# Mutating a nanobody against a bacterial SpoVT-AbrB domain protein

The starting design is a 121-residue nanobody modelled against a bacterial SpoVT-AbrB domain-containing protein.

Target: MTSLPSKYMEYFAGTGPKEGSLAVDPGWFQLWAPDEIVGLNESYKVSEYAVGFVGFGSSGGGEMLAFDQLARVFMLPFVGMSPQYARLVAESWDEFVAKIEK

Starting binder: QVQLVESGGGLVQAGDSLRLSCAASGLIFRRYSFGWFRQAPGREREFVASIGGNGRTYYGTDSVKGRFAISRDNAKNTMYLQMNSLKPEDTAVYYCAADVRDYPGTGQIYWGQGTQVTVSS

This is the structural model for those sequences.
Amino acid sequence: MTSLPSKYMEYFAGTGPKEGSLAVDPGWFQLWAPDEIVGLNESYKVSEYAVGFVGFGSSGGGEMLAFDQLARVFMLPFVGMSPQYARLVAESWDEFVAKIEK
Amino acid sequence: QVQLVESGGGLVQAGDSLRLSCAASGLIFRRYSFGWFRQAPGREREFVASIGGNGRTYYGTDSVKGRFAISRDNAKNTMYLQMNSLKPEDTAVYYCAADVRDYPGTGQIYWGQGTQVTVSS
């Protein structure tokens, strides 16, 4: 069963952008709606290929954006998904939002 | 209908190079991430390399890193795997894989039929 930080749910319910540019790699983000998260994580088999991660979006260029168990934000490749390729994007959801370019 | 067709496999000697190709059809090529996987007899399928629409690459094990290079040519709808300094342990069937990354994505990976690479000592 996948779960999301409450701050993600609050952000998605608000008026902030659900797609846009990032000041750090991967440079772009597209957020998945909360009601799609379980289905997309099942379809990509995230719990099988990337134990400890919950996918919540994409870079639009081949990386999944995901939370780890400490709610840090990582990017992982969709093709060849594995924790060993996870790269830190932000230490928290709030820090991720701070990297969104206006 | 998405189709992936691998080519360029064959029998070579240790130390040789090969370039594998993956021709893709039935898709808008630039919207897809592509990768190579391989499977030797009696072993599980192993991730080799991937390349995203943004050009970012990932490589599976340290044993292929520095020897293999993945690339894509969007104009020819083709992805490549350049394999240098081949070793007998690289012997396997190599599969091309593709996944769409545009939101809303499908969460589905497409596979080719595979091409045999055999490296003799």

Numbering is sequential along each chain and follows no antibody scheme. The binder's framework residues Phe37 and Phe47 cover target Val79, Gly80 and Tyr85. Its CDR2 loop hydrogen-bonds to target Gly61, Glu63, Val79 and Tyr85, while CDR3 reaches target Gln30, Trp32, Glu36 and Tyr44.

All structures and effects on binding are computed, not measured. Each trial mutates the baseline, the best binder so far.

## Trial 1: Ser33 to Thr and Tyr103 to Leu

In CDR1, Ser33 grazes target Gly61, Gly62 and Val79. In CDR3, Tyr103 lies against target Gln30, Trp32 and Glu36, hydrogen-bonding to the last. Do Thr33 and Leu103 leave binding better or worse?

Prediction: Worse, so the starting design stays. The variant cannot be placed reliably. Losing tyrosine's ring and hydroxyl may matter, but neither mutation is tested alone.

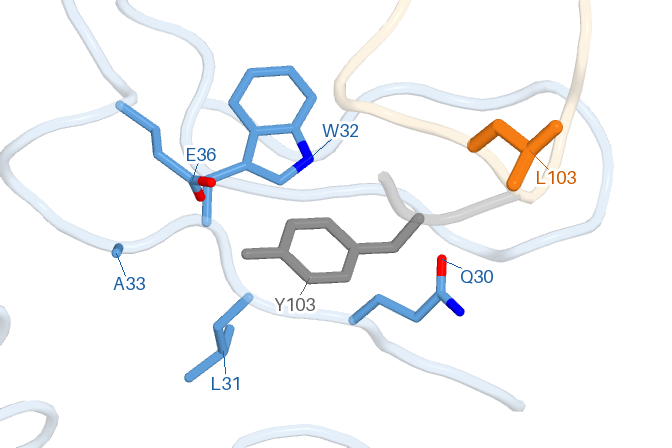
Tyr103 to Leu, with the old side chain gray, the new one orange, and target Gln30, Leu31, Trp32, Ala33 and Glu36 blue. These views use one predicted model apiece and draw its polar contacts as dashes; the text goes by what most predictions agree on, which may be fewer bonds.

## Trial 2: Asn54 to Gln

Asn54 in CDR2 hydrogen-bonds to target Glu63 and, backbone to backbone, to Gly61. With glutamine here, is binding predicted to drop?

Prediction: No, it stays about level, and the baseline stands. Gln54 only brushes target Pro26 and Gly61, suggesting that the original bonds are dispensable in this design.

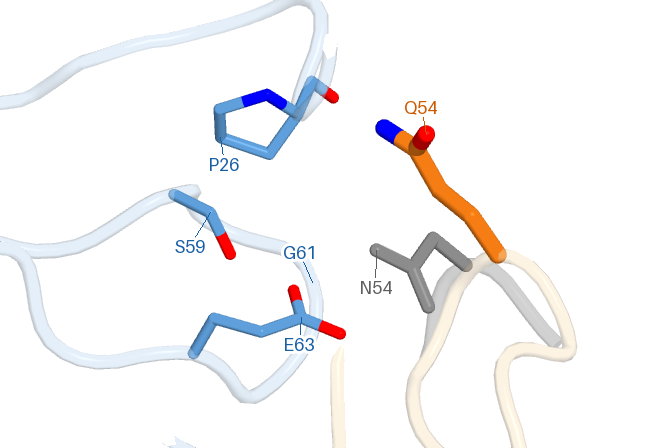
Asn54 to Gln, with target Pro26, Ser59, Gly61 and Glu63.

## Trial 3: Gly52 to Leu

Gly52 in CDR2 makes only light contact with target Gly61 and Gly62. Would a leucine variant bind more weakly or more strongly?

Prediction: More strongly, most likely, and Leu52 joins the baseline. It nestles against target Gly62, Glu63 and Pro77. Binder Asp99 gains contact with target Val79, while binder Tyr58 loses its hydrogen bond to target Glu63. Filling vacant space with a nonpolar side chain probably outweighs that loss.

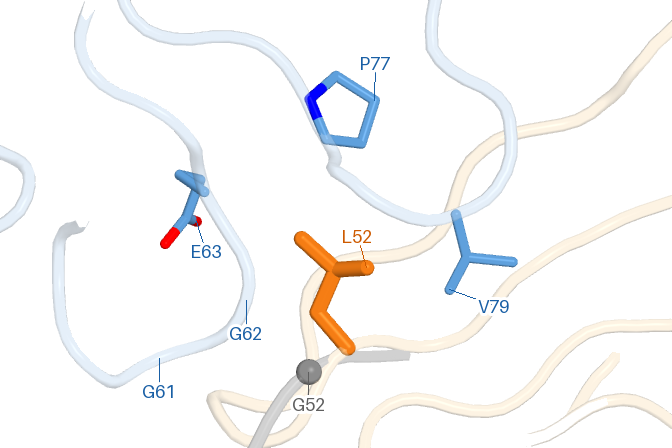
Gly52 to Leu, with target Gly62, Glu63 and Pro77.

## Trial 4: Gly107 to Met

Gly107 in CDR3 skims target Ser43 and Tyr44. Would ordering the methionine variant give a better binder?

Prediction: No, an equivalent one is expected, so glycine stays. Met107 rests on target Tyr44, and binder Pro104 meets target Trp32 and Leu40, but the added contact brings no evident benefit.

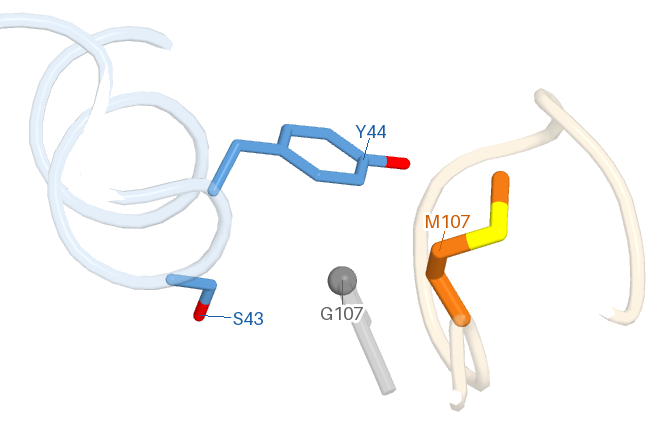
Gly107 to Met, with target Ser43 and Tyr44.

## Trial 5: Gly53 to Thr

Gly53 in CDR2 shares a backbone hydrogen bond with target Gly61. Does threonine leave binding unchanged?

Prediction: Yes, computed binding is about the same, and the baseline holds. Thr53 also bonds to the target's Gly61 backbone, and binder Asn54 and Asp102 gain bonds to that loop. One arrangement seems to replace another of similar worth.

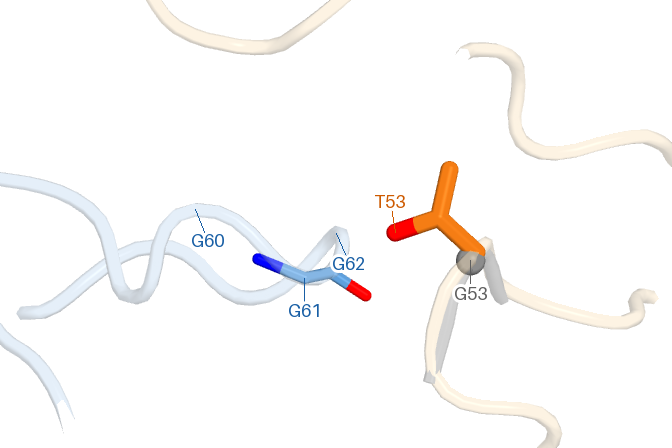
Gly53 to Thr, with target Gly60, Gly61 and Gly62.

## Trial 6: Leu52 to His

Binder Leu52 sits against target Gly62, Glu63 and Pro77. In which direction does histidine shift affinity?

Prediction: Downward; modelled affinity drops sharply, so leucine stays. His52 keeps contact with target Gly62 and Pro77 and bonds to the Gly62 backbone, but leaves Glu63. A flat, polar ring probably fits this space less well than a branched hydrocarbon.

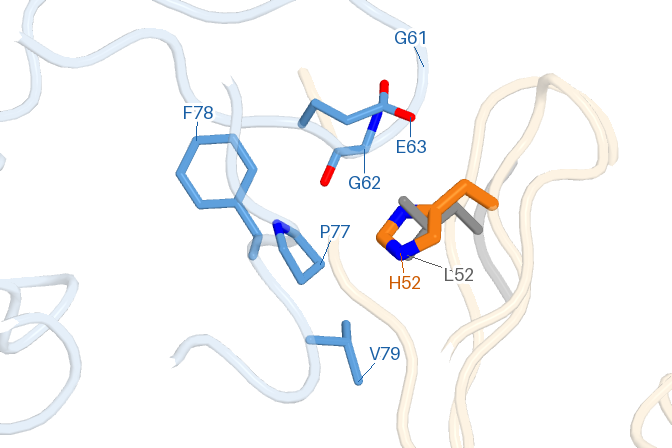
Leu52 to His, with target Gly62, Glu63, Pro77 and Phe78.

## Trial 7: Leu52 to Phe and Gly53 to Phe

In CDR2, Leu52 contacts target Gly62, Glu63 and Pro77, while Gly53 bonds to target Gly61. Does phenylalanine at both positions leave binding better or worse?

Prediction: Far worse, and neither is kept. No dependable bound structure emerges. Two bulky rings may crowd the target's glycine-rich loop, though neither can be blamed individually.

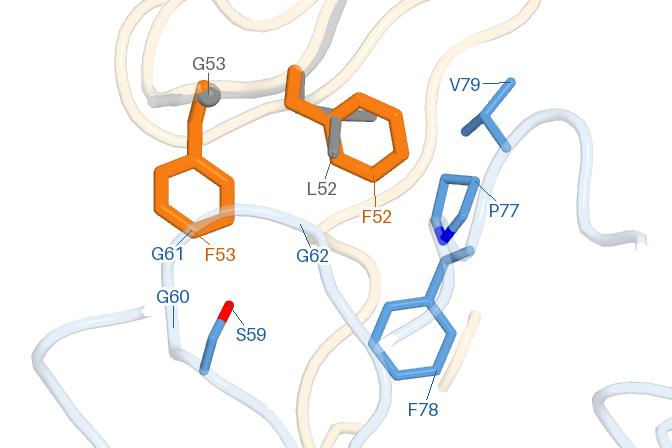
Leu52 to Phe and Gly53 to Phe, laid onto the earlier design's pose, with target Gly61, Gly62, Pro77 and Val79.

## Trial 8: Arg101 to Gln

Arg101 in CDR3 touches target Gly61 and hydrogen-bonds to the Gly60 backbone. If glutamine is introduced, is binding predicted to drop?

Prediction: No, it is predicted to rise, and Gln101 enters the baseline. It lies against target Gly62, while binder Asp99 loses contact with target Val79. A shorter, neutral side chain may be easier to accommodate, but the contacts do not clearly explain the gain.

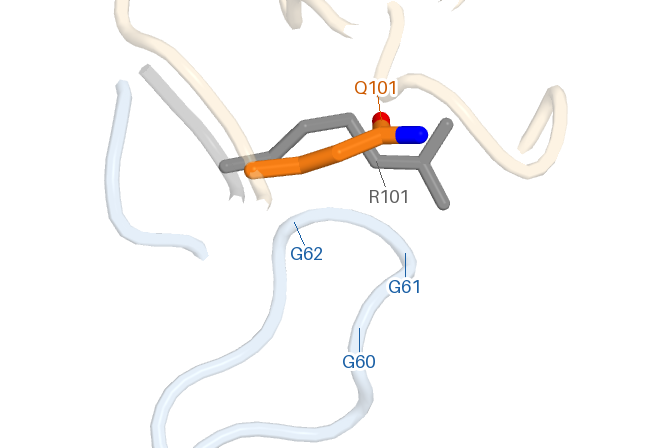
Arg101 to Gln, with target Gly60, Gly61 and Gly62.

## Trial 9: Leu52 to Ala

Binder Leu52 spans target Gly62, Glu63 and Pro77. Would the alanine variant bind more weakly or more strongly?

Prediction: Much more weakly, most likely, so leucine remains. Ala52 reaches only target Gly62. Binder Tyr58 regains its bond to target Glu63, which apparently cannot make up for the space a methyl group leaves empty.

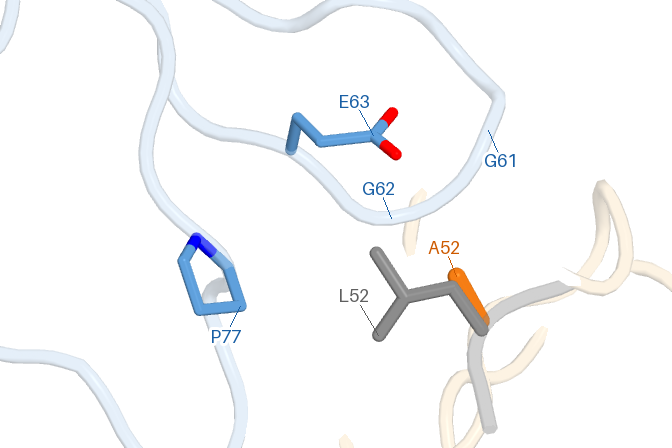
Leu52 to Ala, with target Gly61, Gly62, Glu63 and Pro77.

## Trial 10: Tyr59 to Arg

Tyr59 in CDR2 hydrogen-bonds through its backbone to target Tyr85. Would ordering the arginine variant give a better binder?

Prediction: No, a worse one is expected, and tyrosine stays. Arg59 keeps the same bond, leaving the decline unexplained by contacts. The ring may help support the binder's own structure.

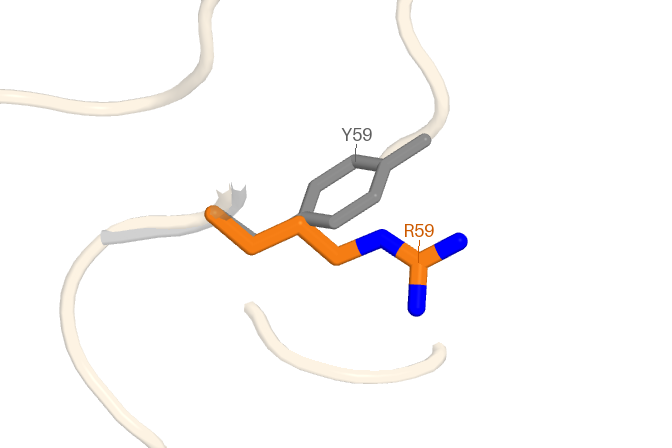
Tyr59 to Arg, with no target residue close enough to draw.

## Trial 11: Leu52 to Ser

Binder Leu52 occupies the space beside target Gly62, Glu63 and Pro77. Does serine leave binding unchanged?

Prediction: No, computed binding falls steeply, and the baseline stands. Ser52 bonds to the target's Gly61 backbone, while binder Asn54 loses its hold on target Gly61 and Glu63. Binder Arg56 and Tyr58 gain contacts with that glutamate, but these seem a poor substitute for leucine's nonpolar bulk.

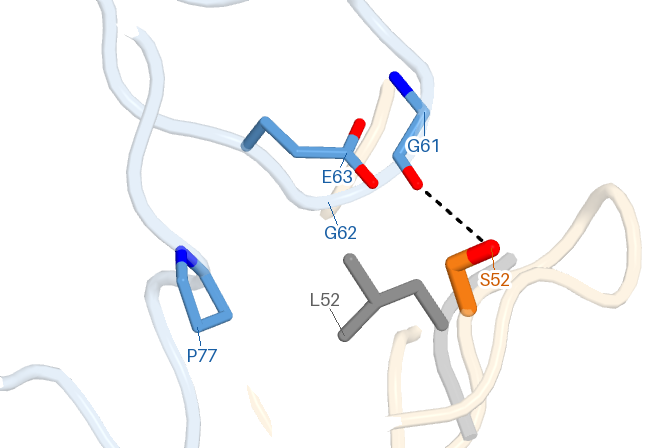
Leu52 to Ser, with target Gly61, Gly62, Glu63 and Pro77.

## Trial 12: Pro104 to Gly and Thr106 to His

In CDR3, Pro104 has no lasting target contact, and Thr106 just grazes target Tyr44. Which way do Gly104 and His106 together shift affinity?

Prediction: Upward; modelled affinity rises greatly, and both join the baseline. His106 rests against target Glu36 and hydrogen-bonds to it, while Gly104 brushes target Gln30. Binder Gln101 now bonds to target Ser58, the binder's Gly105 backbone bonds to target Trp32, and binder Asp99 meets target Phe78. Binder Tyr103 stops leaning on target Gln30.

Glycine may free the loop to settle while histidine supplies a partner for the carboxylate, but their contributions cannot be separated.

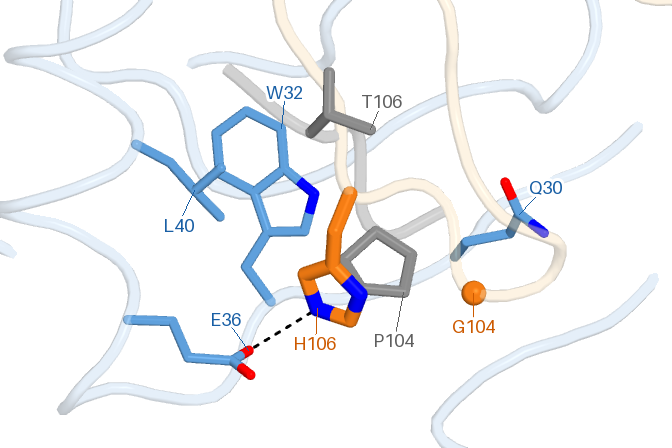
Pro104 to Gly and Thr106 to His, the old binder laid onto the new pose, with target Gln30, Trp32, Glu36 and Leu40.

## Trial 13: Tyr58 to Met

Tyr58 in CDR2 lies against target Pro77 and Tyr85. Does methionine leave binding better or worse?

Prediction: Neither; predicted binding is about equal, so tyrosine stays. Met58 covers the same residues, suggesting that a ring is unnecessary. Binder Gly105 gains a bond to target Gln30 as binder Asn54 loses one to target Gly61.

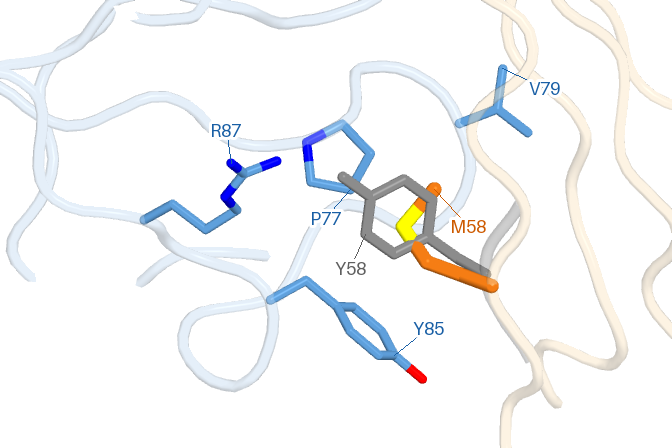
Tyr58 to Met, with target Pro77, Val79, Tyr85 and Arg87.

## Trial 14: Tyr58 to Gln and Gly104 to Tyr

Binder Tyr58 contacts target Pro77 and Tyr85, and binder Gly104 skims target Gln30. With Gln58 and Tyr104 introduced, is binding predicted to drop?

Prediction: No, it stays about level, and the baseline holds. Each new residue keeps its predecessor's contacts. Both positions appear tolerant, although opposing effects could be cancelling.

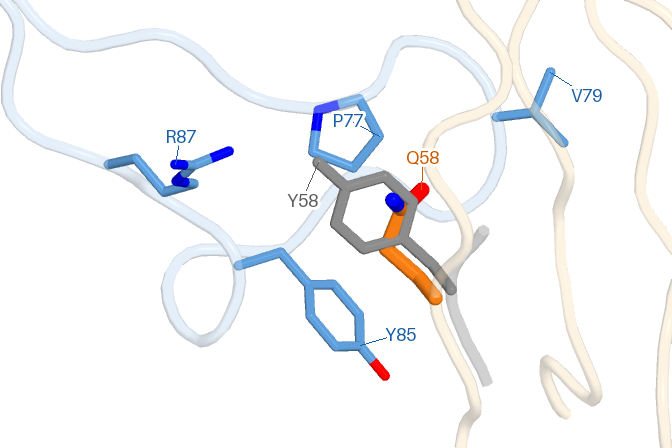
Tyr58 to Gln, with target Pro77, Val79, Tyr85 and Arg87.

## Trial 15: Leu52 to Arg

Binder Leu52 touches target Gly62, Pro77 and the acidic Glu63. Would the arginine variant bind more weakly or more strongly?

Prediction: Far more weakly, most likely, so leucine remains. The variant's position on the target is uncertain. Despite the nearby acid, arginine is probably too long and too costly to bury here.

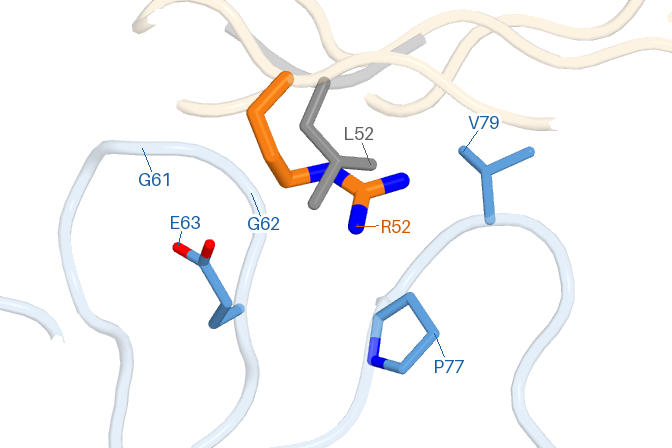
Leu52 to Arg, with target Gly62, Glu63, Pro77 and Val79.

## Trial 16: Gly105 to Thr and His106 to Lys

In CDR3, the Gly105 backbone bonds to target Trp32, and His106 bonds to target Glu36. Would ordering Thr105 with Lys106 give a better binder?

Prediction: No, a much worse one is expected, and neither is kept. Lys106 forms a salt bridge with target Glu36 and touches Leu40, but Thr105 has no stable contact. Binder Tyr103 and Gln108 lose backbone bonds to target Gln30 and Tyr44, respectively. Either mutation might distort the loop by more than a salt bridge can repay.

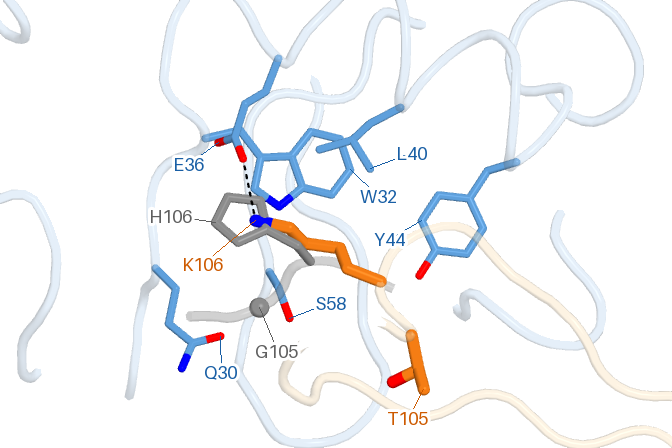
Gly105 to Thr and His106 to Lys, with target Gln30, Trp32, Glu36, Leu40 and Tyr44.

## Trial 17: Tyr58 to Arg

Binder Tyr58 rests on target Pro77 and Tyr85. Does arginine leave binding unchanged?

Prediction: No, computed binding goes down, and tyrosine stays. Arg58 keeps both contacts, but binder Ser50, Leu52 and Asn54 lose interactions with target Val79, Pro77 and Gly61, respectively. Since neutral replacements appear tolerated, positive charge near target Arg87 may be unsettling CDR2.

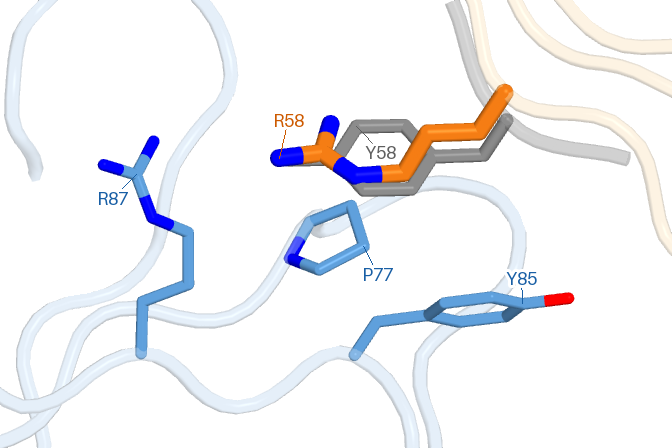
Tyr58 to Arg, with target Pro77, Tyr85 and Arg87.

## Trial 18: Leu52 to Ser

With Gly104 and His106 now in the baseline, Leu52 still meets target Gly62, Glu63 and Pro77. Which way does serine shift affinity in this setting?

Prediction: Downward; modelled affinity drops, and leucine stays. Ser52 only grazes target Gly61, Gly62 and Glu63, and binder Asn54 loses contacts with target Gly61. The penalty is milder than in trial 11, perhaps because the altered CDR3 helps hold the complex together.

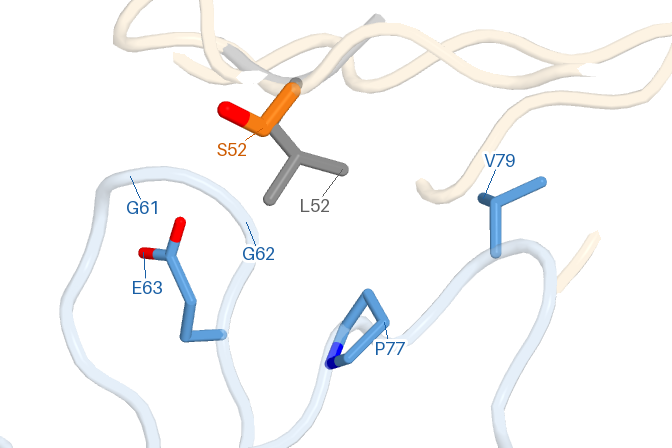
Leu52 to Ser, with target Gly61, Gly62, Glu63, Pro77 and Val79.

## Trial 19: Asp99 to Ala

Asp99 in CDR3 sits against target Tyr44 and Phe78, hydrogen-bonding to the tyrosine. Does alanine leave binding better or worse?

Prediction: Far worse, so aspartate remains. Ala99 merely brushes target Val79. Binder Gln101, Gly105 and His106 lose their bonds to target Ser58, Trp32 and Glu36, respectively, although binder Tyr103 picks up the last two partners. The aspartate probably anchors the whole loop.

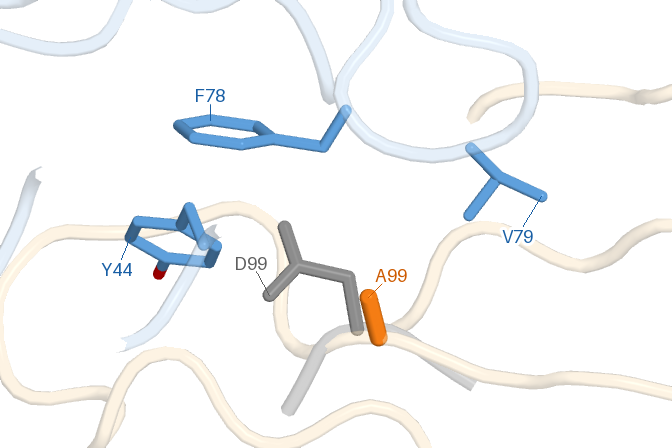
Asp99 to Ala, with target Tyr44, Phe78 and Val79.

## The final design

The best design carries Gly52 to Leu, Arg101 to Gln, Pro104 to Gly and Thr106 to His. It is predicted to bind far better than the start, with a confidently modelled interface.

Final binder: QVQLVESGGGLVQAGDSLRLSCAASGLIFRRYSFGWFRQAPGREREFVASILGNGRTYYGTDSVKGRFAISRDNAKNTMYLQMNSLKPEDTAVYYCAADVQDYGGHGQIYWGQGTQVTVSS

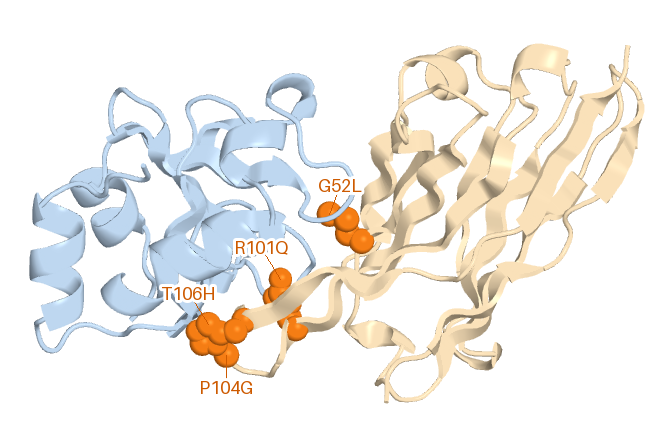
The final complex, with the target pale blue, the binder pale orange, and side chains that differ from the start as orange spheres.

## What this target wants from a binder

The predictions favor a medium-sized, nonpolar side chain at binder position 52, against target Gly62, Glu63 and Pro77. Leucine beats every alternative tried. Position 58 accepts tyrosine, methionine and apparently glutamine against target Pro77 and Tyr85. Binder Phe37, Phe47 and Ser50 cover the patch around target Val79, and binder Arg56 pairs with target Asp25 and Glu63, though these go untested.

In CDR3, the predictions favor Asp99 bonded to target Tyr44, neutral Gln101 beside target Ser58, and Gly104 together with His106, which engages target Glu36. Backbone bonds to target Gln30, Trp32 and Tyr44 accompany this arrangement and seem worth preserving.

They disfavor small, polar or oversized residues at binder position 52, arginine at 58, 59 or 101, and alanine at 99, as well as the pairs Thr33 with Leu103 and Thr105 with Lys106. A snug fit and a well-seated loop appear to count for more than any one added hydrogen bond or salt bridge.